# Nanobody design review: an NmrA family NAD(P)-binding protein

Target, an NmrA family protein from Streptosporangiaceae: MARLGLPATFLRPVSFMENYTGGYHLHDGAVATAFAADTPQQIMAVDDVGAFAALAFARPGEWIGRAVDLAGDELTPRRIAAAISEAIGRPLPYVRIPIEVIAQAGEEFAYAYTWLNERGYRADVAFTRALHPGLMDLRTWLRRTGAAQIAGFLAGRQDR

Starting binder, a 118-residue nanobody: QVQLQESGGGLVQPGGSLRLSCAASGSRFVLLFTGWYRQVPGKERELVATINFNGITRFADSARGRFTISRGNAKNTVYLQMNNLKPEDTAVYYCWSRVFGPFFRNTWGQGTQVTVSS

Here is the predicted structure of the unmutated complex.
């Protein structure tokens, strides 16, 4: 593409909903991250990134030279844990990893998480949905695939 | 990067006790969740006990009331005290930890054999 003089489009997805289907954010029977429980996070499903790539590829004139931030939903970590708990039919509490615990691995990590907790997110969920009306919010993704994957992961750990 | 080393396994009579130790070594890390799993040949690893960064513990039903777990933060060491051991506790015991530095990763030890023989 770039060799033929075609401009590039940069898609900048936020964090992925799929981080909750495996060992990234599910720890010891809880949702655990260093983000404050009431600080909104922006998330999207991986499959929706593919849908946007297809849109950009199909209409290069509308996307050429753009960097586009993409988000499917915006929720607090407390609300994410609650939505997962409801979808899988069992409690999955939210546990914040304190910034000072993160700092034991290095001060720069504490600075990074502090900055992320204070900055907020810059994608426009309503705008993202206008471009792709099939964009999944968290509850839709949980219904379609996420809840089954999360429940399967938790059951496998209980059986091992 | 981060390495876990178990010790304290061995042969013990039913009703006896053993204390397992797991020492973490490496640079620029923190143990977030640490615990013990065990495995009987031909079966999947199963949870025994975990302890988190706040000292909150969880136990499998088979371990509850007989085992205790503790963590020495300054030494990056986790201990499993096993009392009233039974032949069905015979297994290889693995230290496990969810480690941050700078990514969240699962790390496993090499395992230590516990044999409870009548």
């Amino acid at each position: 593409m770039a060799r033929l003089g075609l401009p590039a489009t940069f898609l900048r997805p936020v964090s992925f909903m799929e981080n909750y289907t495996g060992g990234y954010h599910l720890h010891d029977g809880a949702v655990a991250t260093a983000f404050a429980a009431d600080t909104p996070q922006q998330i999207m499903a991986v499959d929706d990134v593919g849908a946007f790539a297809a849109l950009a590829f199909a209409r290069p004139g509308e996307w050429i030279g753009r960097a586009v931030d993409l988000a499917g939903d915006e929720l607090t970590p407390r609300r994410i844990a609650a939505a997962i708990s409801e979808a899988i039919g069992r409690p999955l509490p939210y546990v914040r990893i304190p910034i000072e615990v993160i700092a034991q691995a290095g001060e720069e990590f504490a600075y990074a998480y502090t900055w992320l907790n204070e900055r907020g997110y810059r994608a426009d969920v309503a705008f993202t949905r206008a471009l792709h009306p099939g964009l999944m919010d968290l509850r839709t993704w949980l219904r379609r695939t996420g809840a089954a994957q999360i429940a399967g992961f938790l059951a496998g750990r209980q059986d091992r | 990067q981060v390495q876990l080393q178990e010790s304290g396994g061995g042969l013990v009579q039913p009703g006896g006790s053993l204390r397992l130790s797991c020492a973490a070594s490496g640079s620029r890390f923190v143990l977030l969740f640490t615990g013990w799993y065990r495995q009987v040949p031909g079966k999947e690893r199963e949870l025994v006990a975990t302890i988190n960064f706040n000292g909150i513990t969880r136990f499998a039903d088979s371990a509850r009331g007989r085992f205790t777990i503790s963590r020495g933060n300054a030494k990056n060491t986790v201990y499993l005290q096993m009392n009233n051991l039974k032949p069905e506790d015979t297994a290889v015991y693995y230290c496990w930890s969810r480690v941050f530095g700078p990514f969240f990763r699962n790390t496993w030890g090499q395992g230590t054999q516990v044999t409870v023989s009548s």

The site has a largely hydrophobic side, where binder F53 lies against target V95, I97, P98 and V101, and binder F100 against the target's helical I102, A105, F109 and Y113. In a polar target loop, H27 hydrogen-bonds to binder R98 and D28 pairs with binder R58. Binder R28 forms another salt bridge, with target E108.

All structures and binding changes here are computed predictions, not measurements. Each step edits the template, meaning the best design so far. Numbering is sequential along each chain.

## Step 1

V30->T, F53->E and R58->Y replace residues touching target V101 and Q104, the hydrophobic patch around I97, and D28, respectively. Set against the template, the variant is predicted to be a far weaker binder. No reliable pose emerges. Burying a charge and losing a salt bridge are both plausible costs.

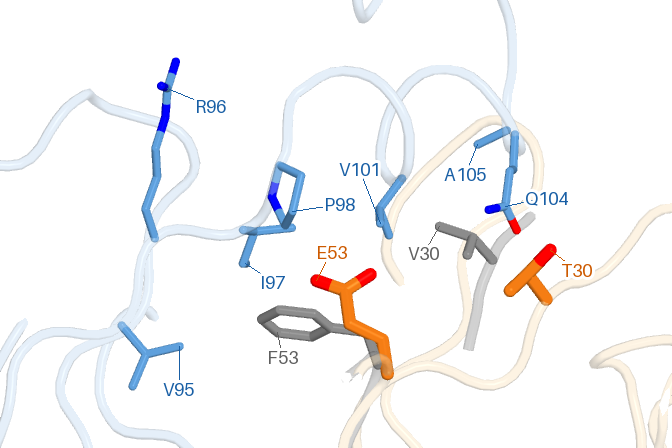
F53->E and V30->T overlaid on the template's pose near target I97 and V101, with old side chains gray, new ones orange and target residues blue. These views use one predicted model apiece and draw its polar contacts as dashes; a bond that most other predictions lack is treated as absent in the text.

## Step 2

R28->Y replaces the partner of target E108, and N106->Y a residue without steady contact. The edits leave the predicted hold far looser. The binder cannot be placed with confidence, so the lost salt bridge is only a suspect.

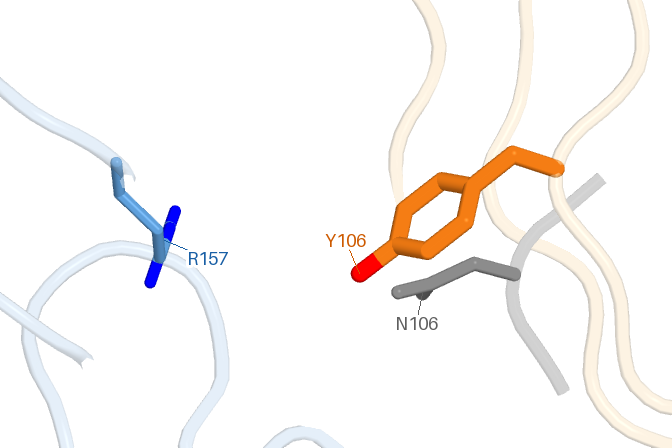
N106->Y beside target R157.

## Step 3

V30->F and L32->F enlarge residues resting on target V101, Q104 and I97, while R58->L removes the charge facing target D28. For predicted binding, the combination is very harmful. The pose is uncertain; crowding at CDR1 or the missing charge pair could be responsible.

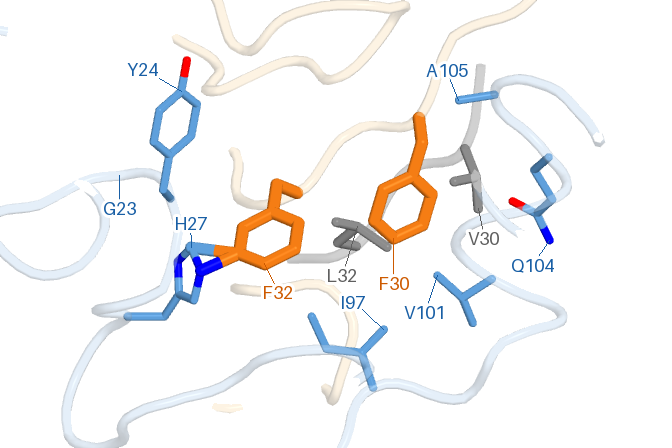
V30->F and L32->F near target I97, V101 and Q104.

## Step 4

V30->N and L32->I alter the same CDR1 contacts, and R98->Y replaces a residue hydrogen-bonded to target H27 and the G23 backbone. The computed outcome is strongly negative. There is no dependable structure to show which edit matters.

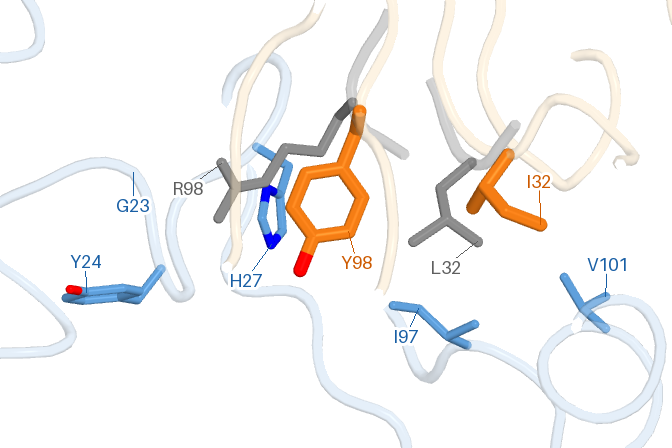
R98->Y and L32->I overlaid on the template's pose near target G23, H27 and I97.

## Step 5

R98->D reverses the charge beside target H27. It comes with N54->L, at a position without steady contact, and G101->S, at one grazing target A105. This variant is predicted to be a stronger binder and becomes the template.

Binder D98 gives up target G23, keeps the H27 hydrogen bond and gains a salt bridge with R157. Binder L54 covers target P98, and binder N52 takes over from T50 in bonding to target D28. Both the added packing and the removal of a positive charge near target R157 may help.

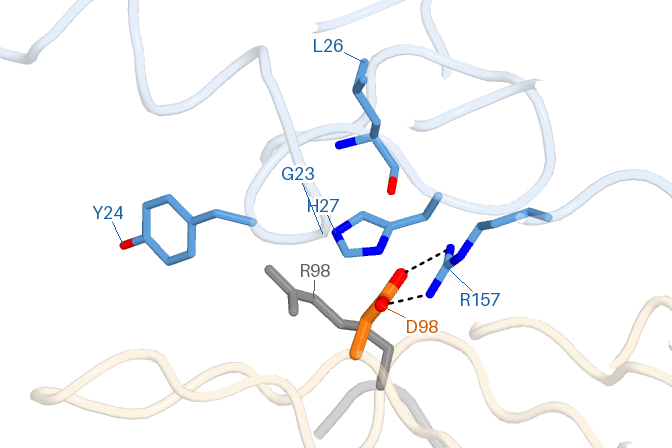
R98->D with target G23, H27 and R157.

## Step 6

F53->D replaces the ring lying on target A32, V95, I97 and P98, while F104->Y changes a residue with no regular partner. The modelled hold becomes far looser, with no trustworthy pose. As in step 1, an acid probably suits this nonpolar patch poorly.

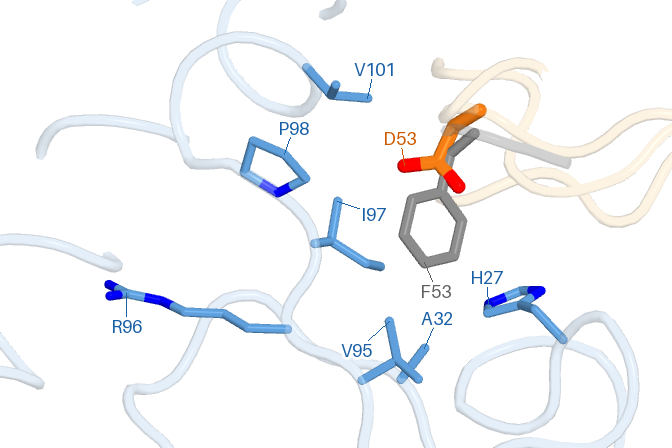
F53->D overlaid on the template's pose near target V95, I97 and P98.

## Step 7

D98->S removes the acid engaging target H27 and R157, and F103->G strips a side chain without steady contact. For predicted binding, the pair is roughly inconsequential, and the template stays.

Binder S98 still hydrogen-bonds to target H27 but lacks the salt bridge. This suggests that a small polar group matters more here than a negative charge.

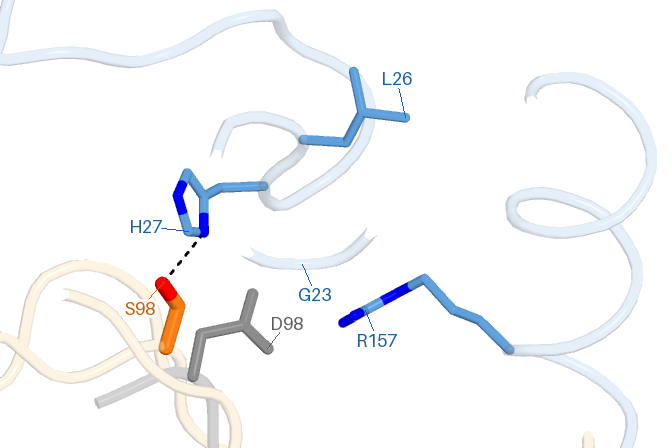
D98->S with target H27 and R157.

## Step 8

F33->S shrinks a residue resting on target D28 and R157, and D98->F replaces the polar partner of target H27 and R157. Against the template, the computed outcome is negative.

The binder shifts: its S33 only brushes target H27, and its F98 meets target H25, H27 and A32. Nonpolar bulk seems a poor substitute for the hydrogen bond, though losing binder F33 may also count.

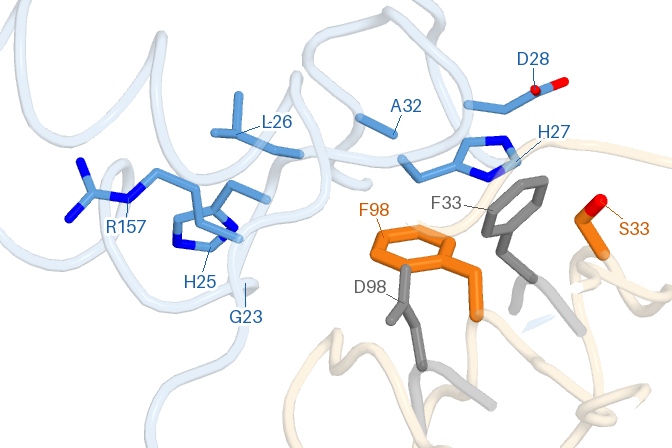
D98->F and F33->S near target H25, H27 and D28.

## Step 9

P102->I changes a residue lying on target F109, while F103->L and R105->F change two without lasting contacts. The variant is predicted to bind more strongly and becomes the template.

Binder I102 stays on target F109, and binder F105 grazes target Y24. The clearer gains are in the binder's framework: Y37 hydrogen-bonds to the target R157 backbone, and the binder's R45 and L47 backbones to target Q158. The altered CDR3 may let the framework settle closer.

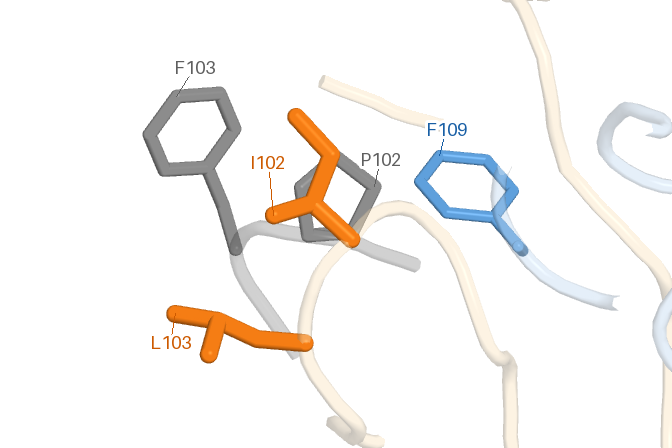
P102->I and F103->L with target F109.

## Step 10

W96->L trims a residue against target R157, and I102->Y enlarges the one on target F109. The edits leave the predicted hold tighter, and both enter the template.

Binder L96 still meets target R157. Binder Y102 keeps target F109 and adds a hydrogen bond to E108. Tyrosine plausibly serves both neighbours with its ring and hydroxyl, although its contribution is not isolated.

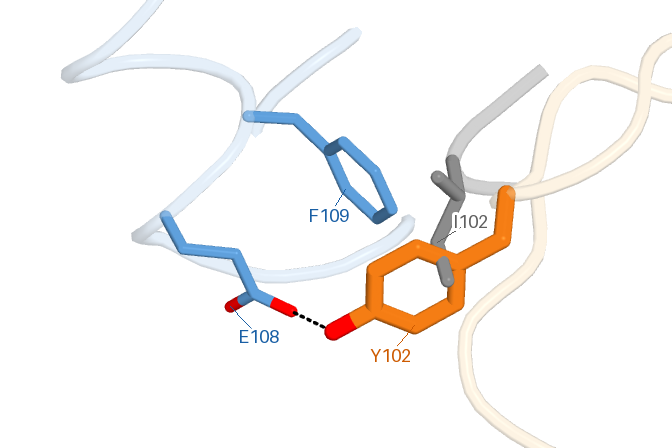
I102->Y with target E108 and F109.

## Step 11

F33->L and R58->S change two partners of target D28, and F100->M replaces the ring among target I102, A105, F109 and Y113. The set is very harmful to predicted binding.

In a shifted pose, binder L33 still reaches target D28, but binder S58 loses contact and M100 only skims the surface. Losing both a salt bridge and snug aromatic packing is the likely cause.

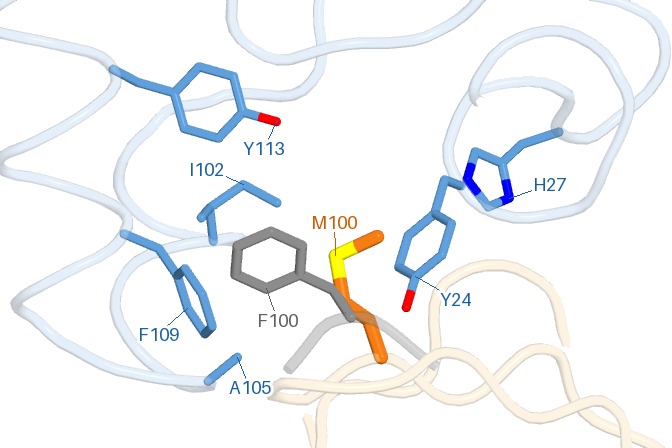
F100->M among target I102, A105, F109 and Y113.

## Step 12

L96->F alters a contact with target R157, S101->A a slight one with F109, and N106->Y slight ones with G23, F153 and R157. The computed outcome is strongly negative.

Binder Y106 lies on target R157 and R160, while binder F96 disengages. The pose moves, and the hydrogen bonds from binder Y37 and R45 disappear. The added bulk may push the framework away.

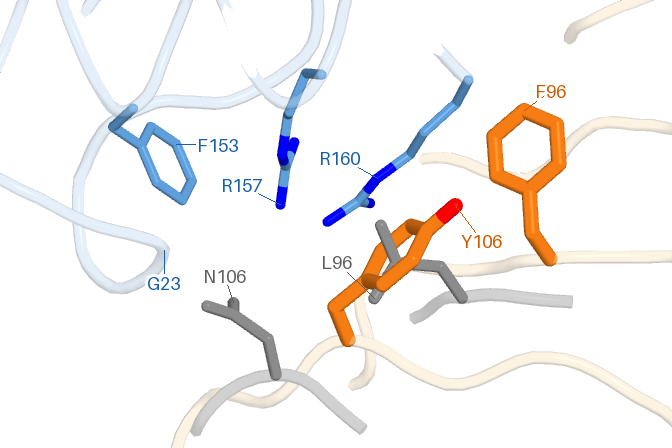
N106->Y and L96->F near target F153, R157 and R160.

## Step 13

R28->L, S101->V and Y102->W change residues that together touch target E108 and F109. Set against the template, this is a far weaker predicted binder. Its placement is unresolved, but removing both the arginine and the hydroxyl that engage target E108 is a plausible cause.

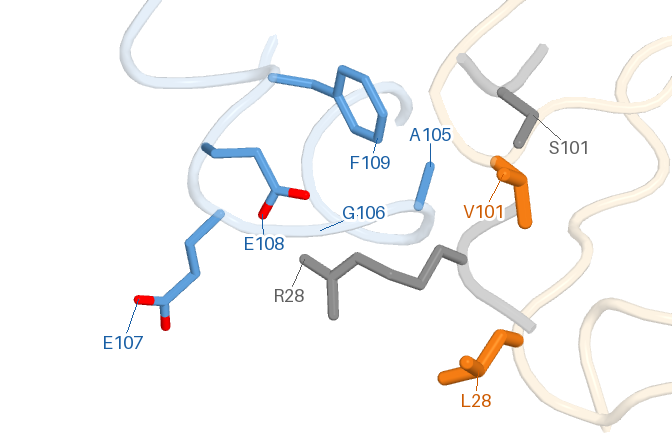
R28->L and S101->V overlaid on the template's pose near target E108 and F109.

## Step 14

F33->K replaces a ring on target D28, Y102->F drops the hydroxyl bonded to target E108, and N106->D charges a residue grazing target R157. The predicted hold ends up far looser.

Binder K33 forms a salt bridge with target D28, and binder D106 with target R157 and R160. However, the pose shifts, and the hydrogen bonds from binder positions 37, 45 and 102 are lost. The new charge pairs apparently cannot compensate.

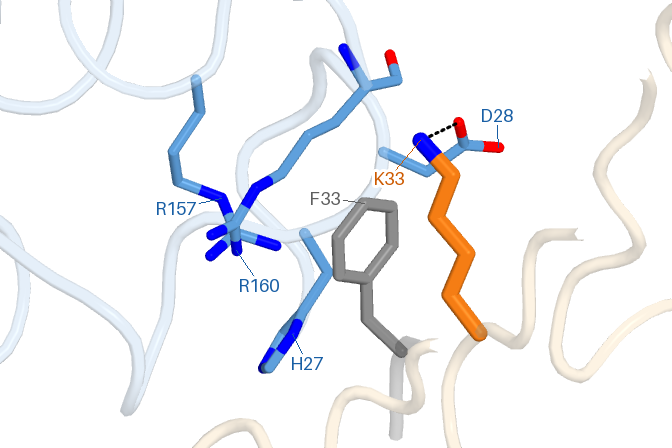
F33->K with target D28, R157 and R160.

## Step 15

V30->T, F104->E and N106->R change residues touching target Q104, Y24 and, lightly, G23, F153 and R157. For modelled binding, they are very harmful.

The binder docks differently, with its T30 on target F109, its E104 bonded to target N19 and its R106 brushing target T21 and G22. Losing the aromatic contact with target Y24 may help unseat it.

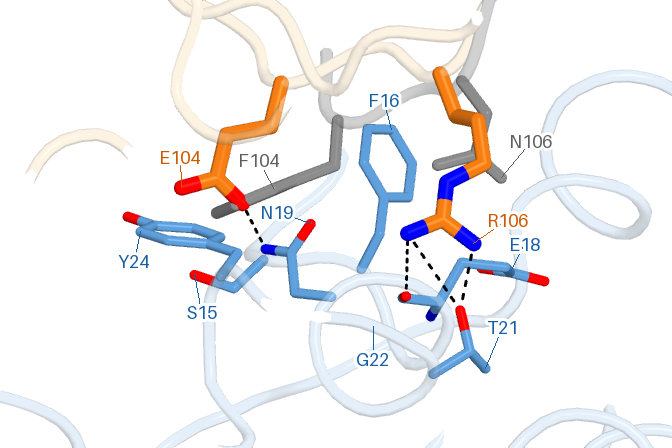
F104->E and N106->R near target N19, T21 and Y24, with the template overlaid on the variant's pose.

## Step 16

T50->D and N106->D put acids at positions grazing target D28 and R157, respectively, while Y102->I replaces the partner of target E108 and F109. The computed outcome is strongly negative.

Binder D50 has no steady contact, possibly because target D28 repels it, and binder I102 makes only glancing ones. Binder D106 pairs with target R160, but framework hydrogen bonds are again lost.

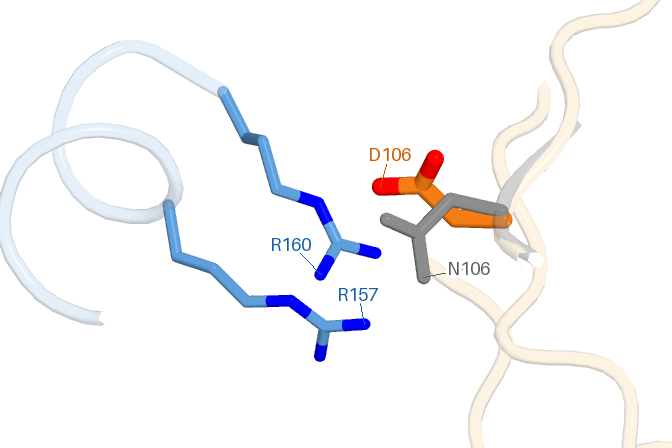
N106->D near target R157 and R160, with the template overlaid on the variant's pose.

## Step 17

N52->I replaces an amide hydrogen-bonded to target D28, and S101->E a residue brushing target F109. The variant is predicted to be a far weaker binder, with no clear pose. Isoleucine cannot supply that bond, and the glutamate may sit unfavorably near target E108.

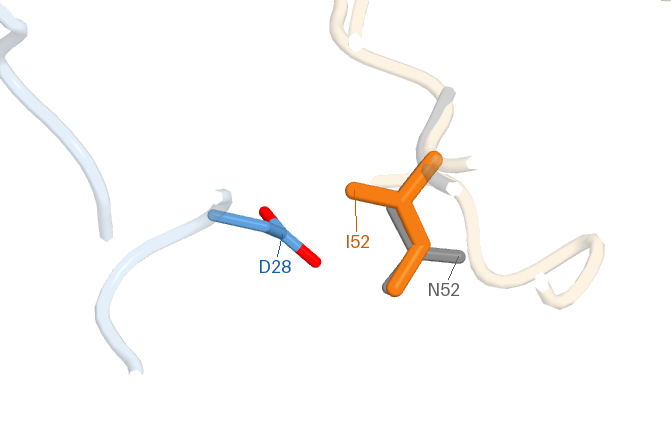
N52->I overlaid on the template's pose beside target D28.

## Step 18

L32->K charges a residue lying on target H27 and I97. T50->V and R58->N change a light contact and a salt bridge with target D28. The edits leave the predicted hold far looser. The geometry is uncertain, but a partly buried lysine and the lost charge pair could both contribute.

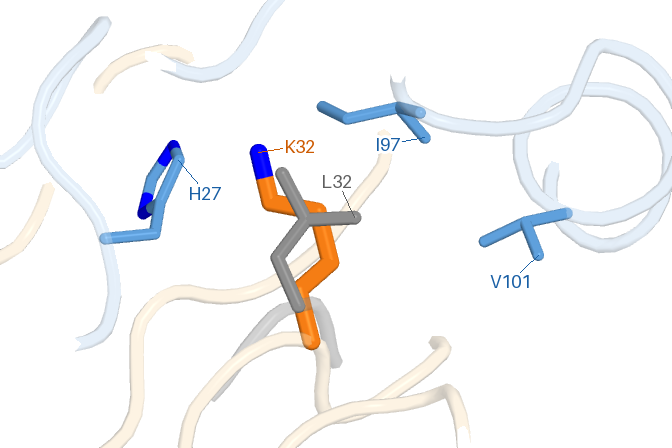
L32->K overlaid on the template's pose near target H27, I97 and V101.

## The resulting design and what the target wants

The best design is the template from step 10, predicted to bind far better than the start and with a confidently modelled interface. It carries N54->L, W96->L, R98->D, G101->S, P102->Y, F103->L and R105->F.

Final sequence: QVQLQESGGGLVQPGGSLRLSCAASGSRFVLLFTGWYRQVPGKERELVATINFLGITRFADSARGRFTISRGNAKNTVYLQMNNLKPEDTAVYYCLSDVFSYLFFNTWGQGTQVTVSS

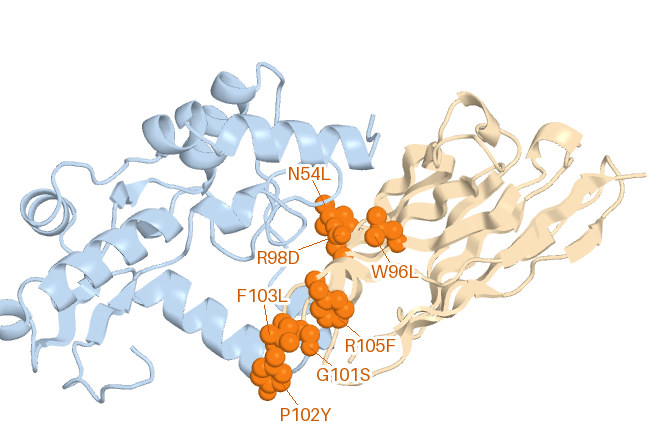
The whole final complex, target pale blue and binder pale orange, with side chains that differ from the start as orange spheres.

Because every step combines edits, preferences at single positions are inferences. The predictions favor aromatic rings at binder 53 and 100 for the hydrophobic patches around target I97 and F109, supported by leucines at binder 32 and 54. They favor a small hydrogen-bonding residue at binder 98 for target H27. Target D28 is best served by binder F33, N52 and R58, and target E108 by binder R28 and Y102.

The predictions disfavor acids at binder 53, large residues at 98, and replacing R28 or R58. They also favor preserving the framework's hydrogen bonds to target R157 and Q158: variants that trade these for salt bridges to target R160 fare far worse.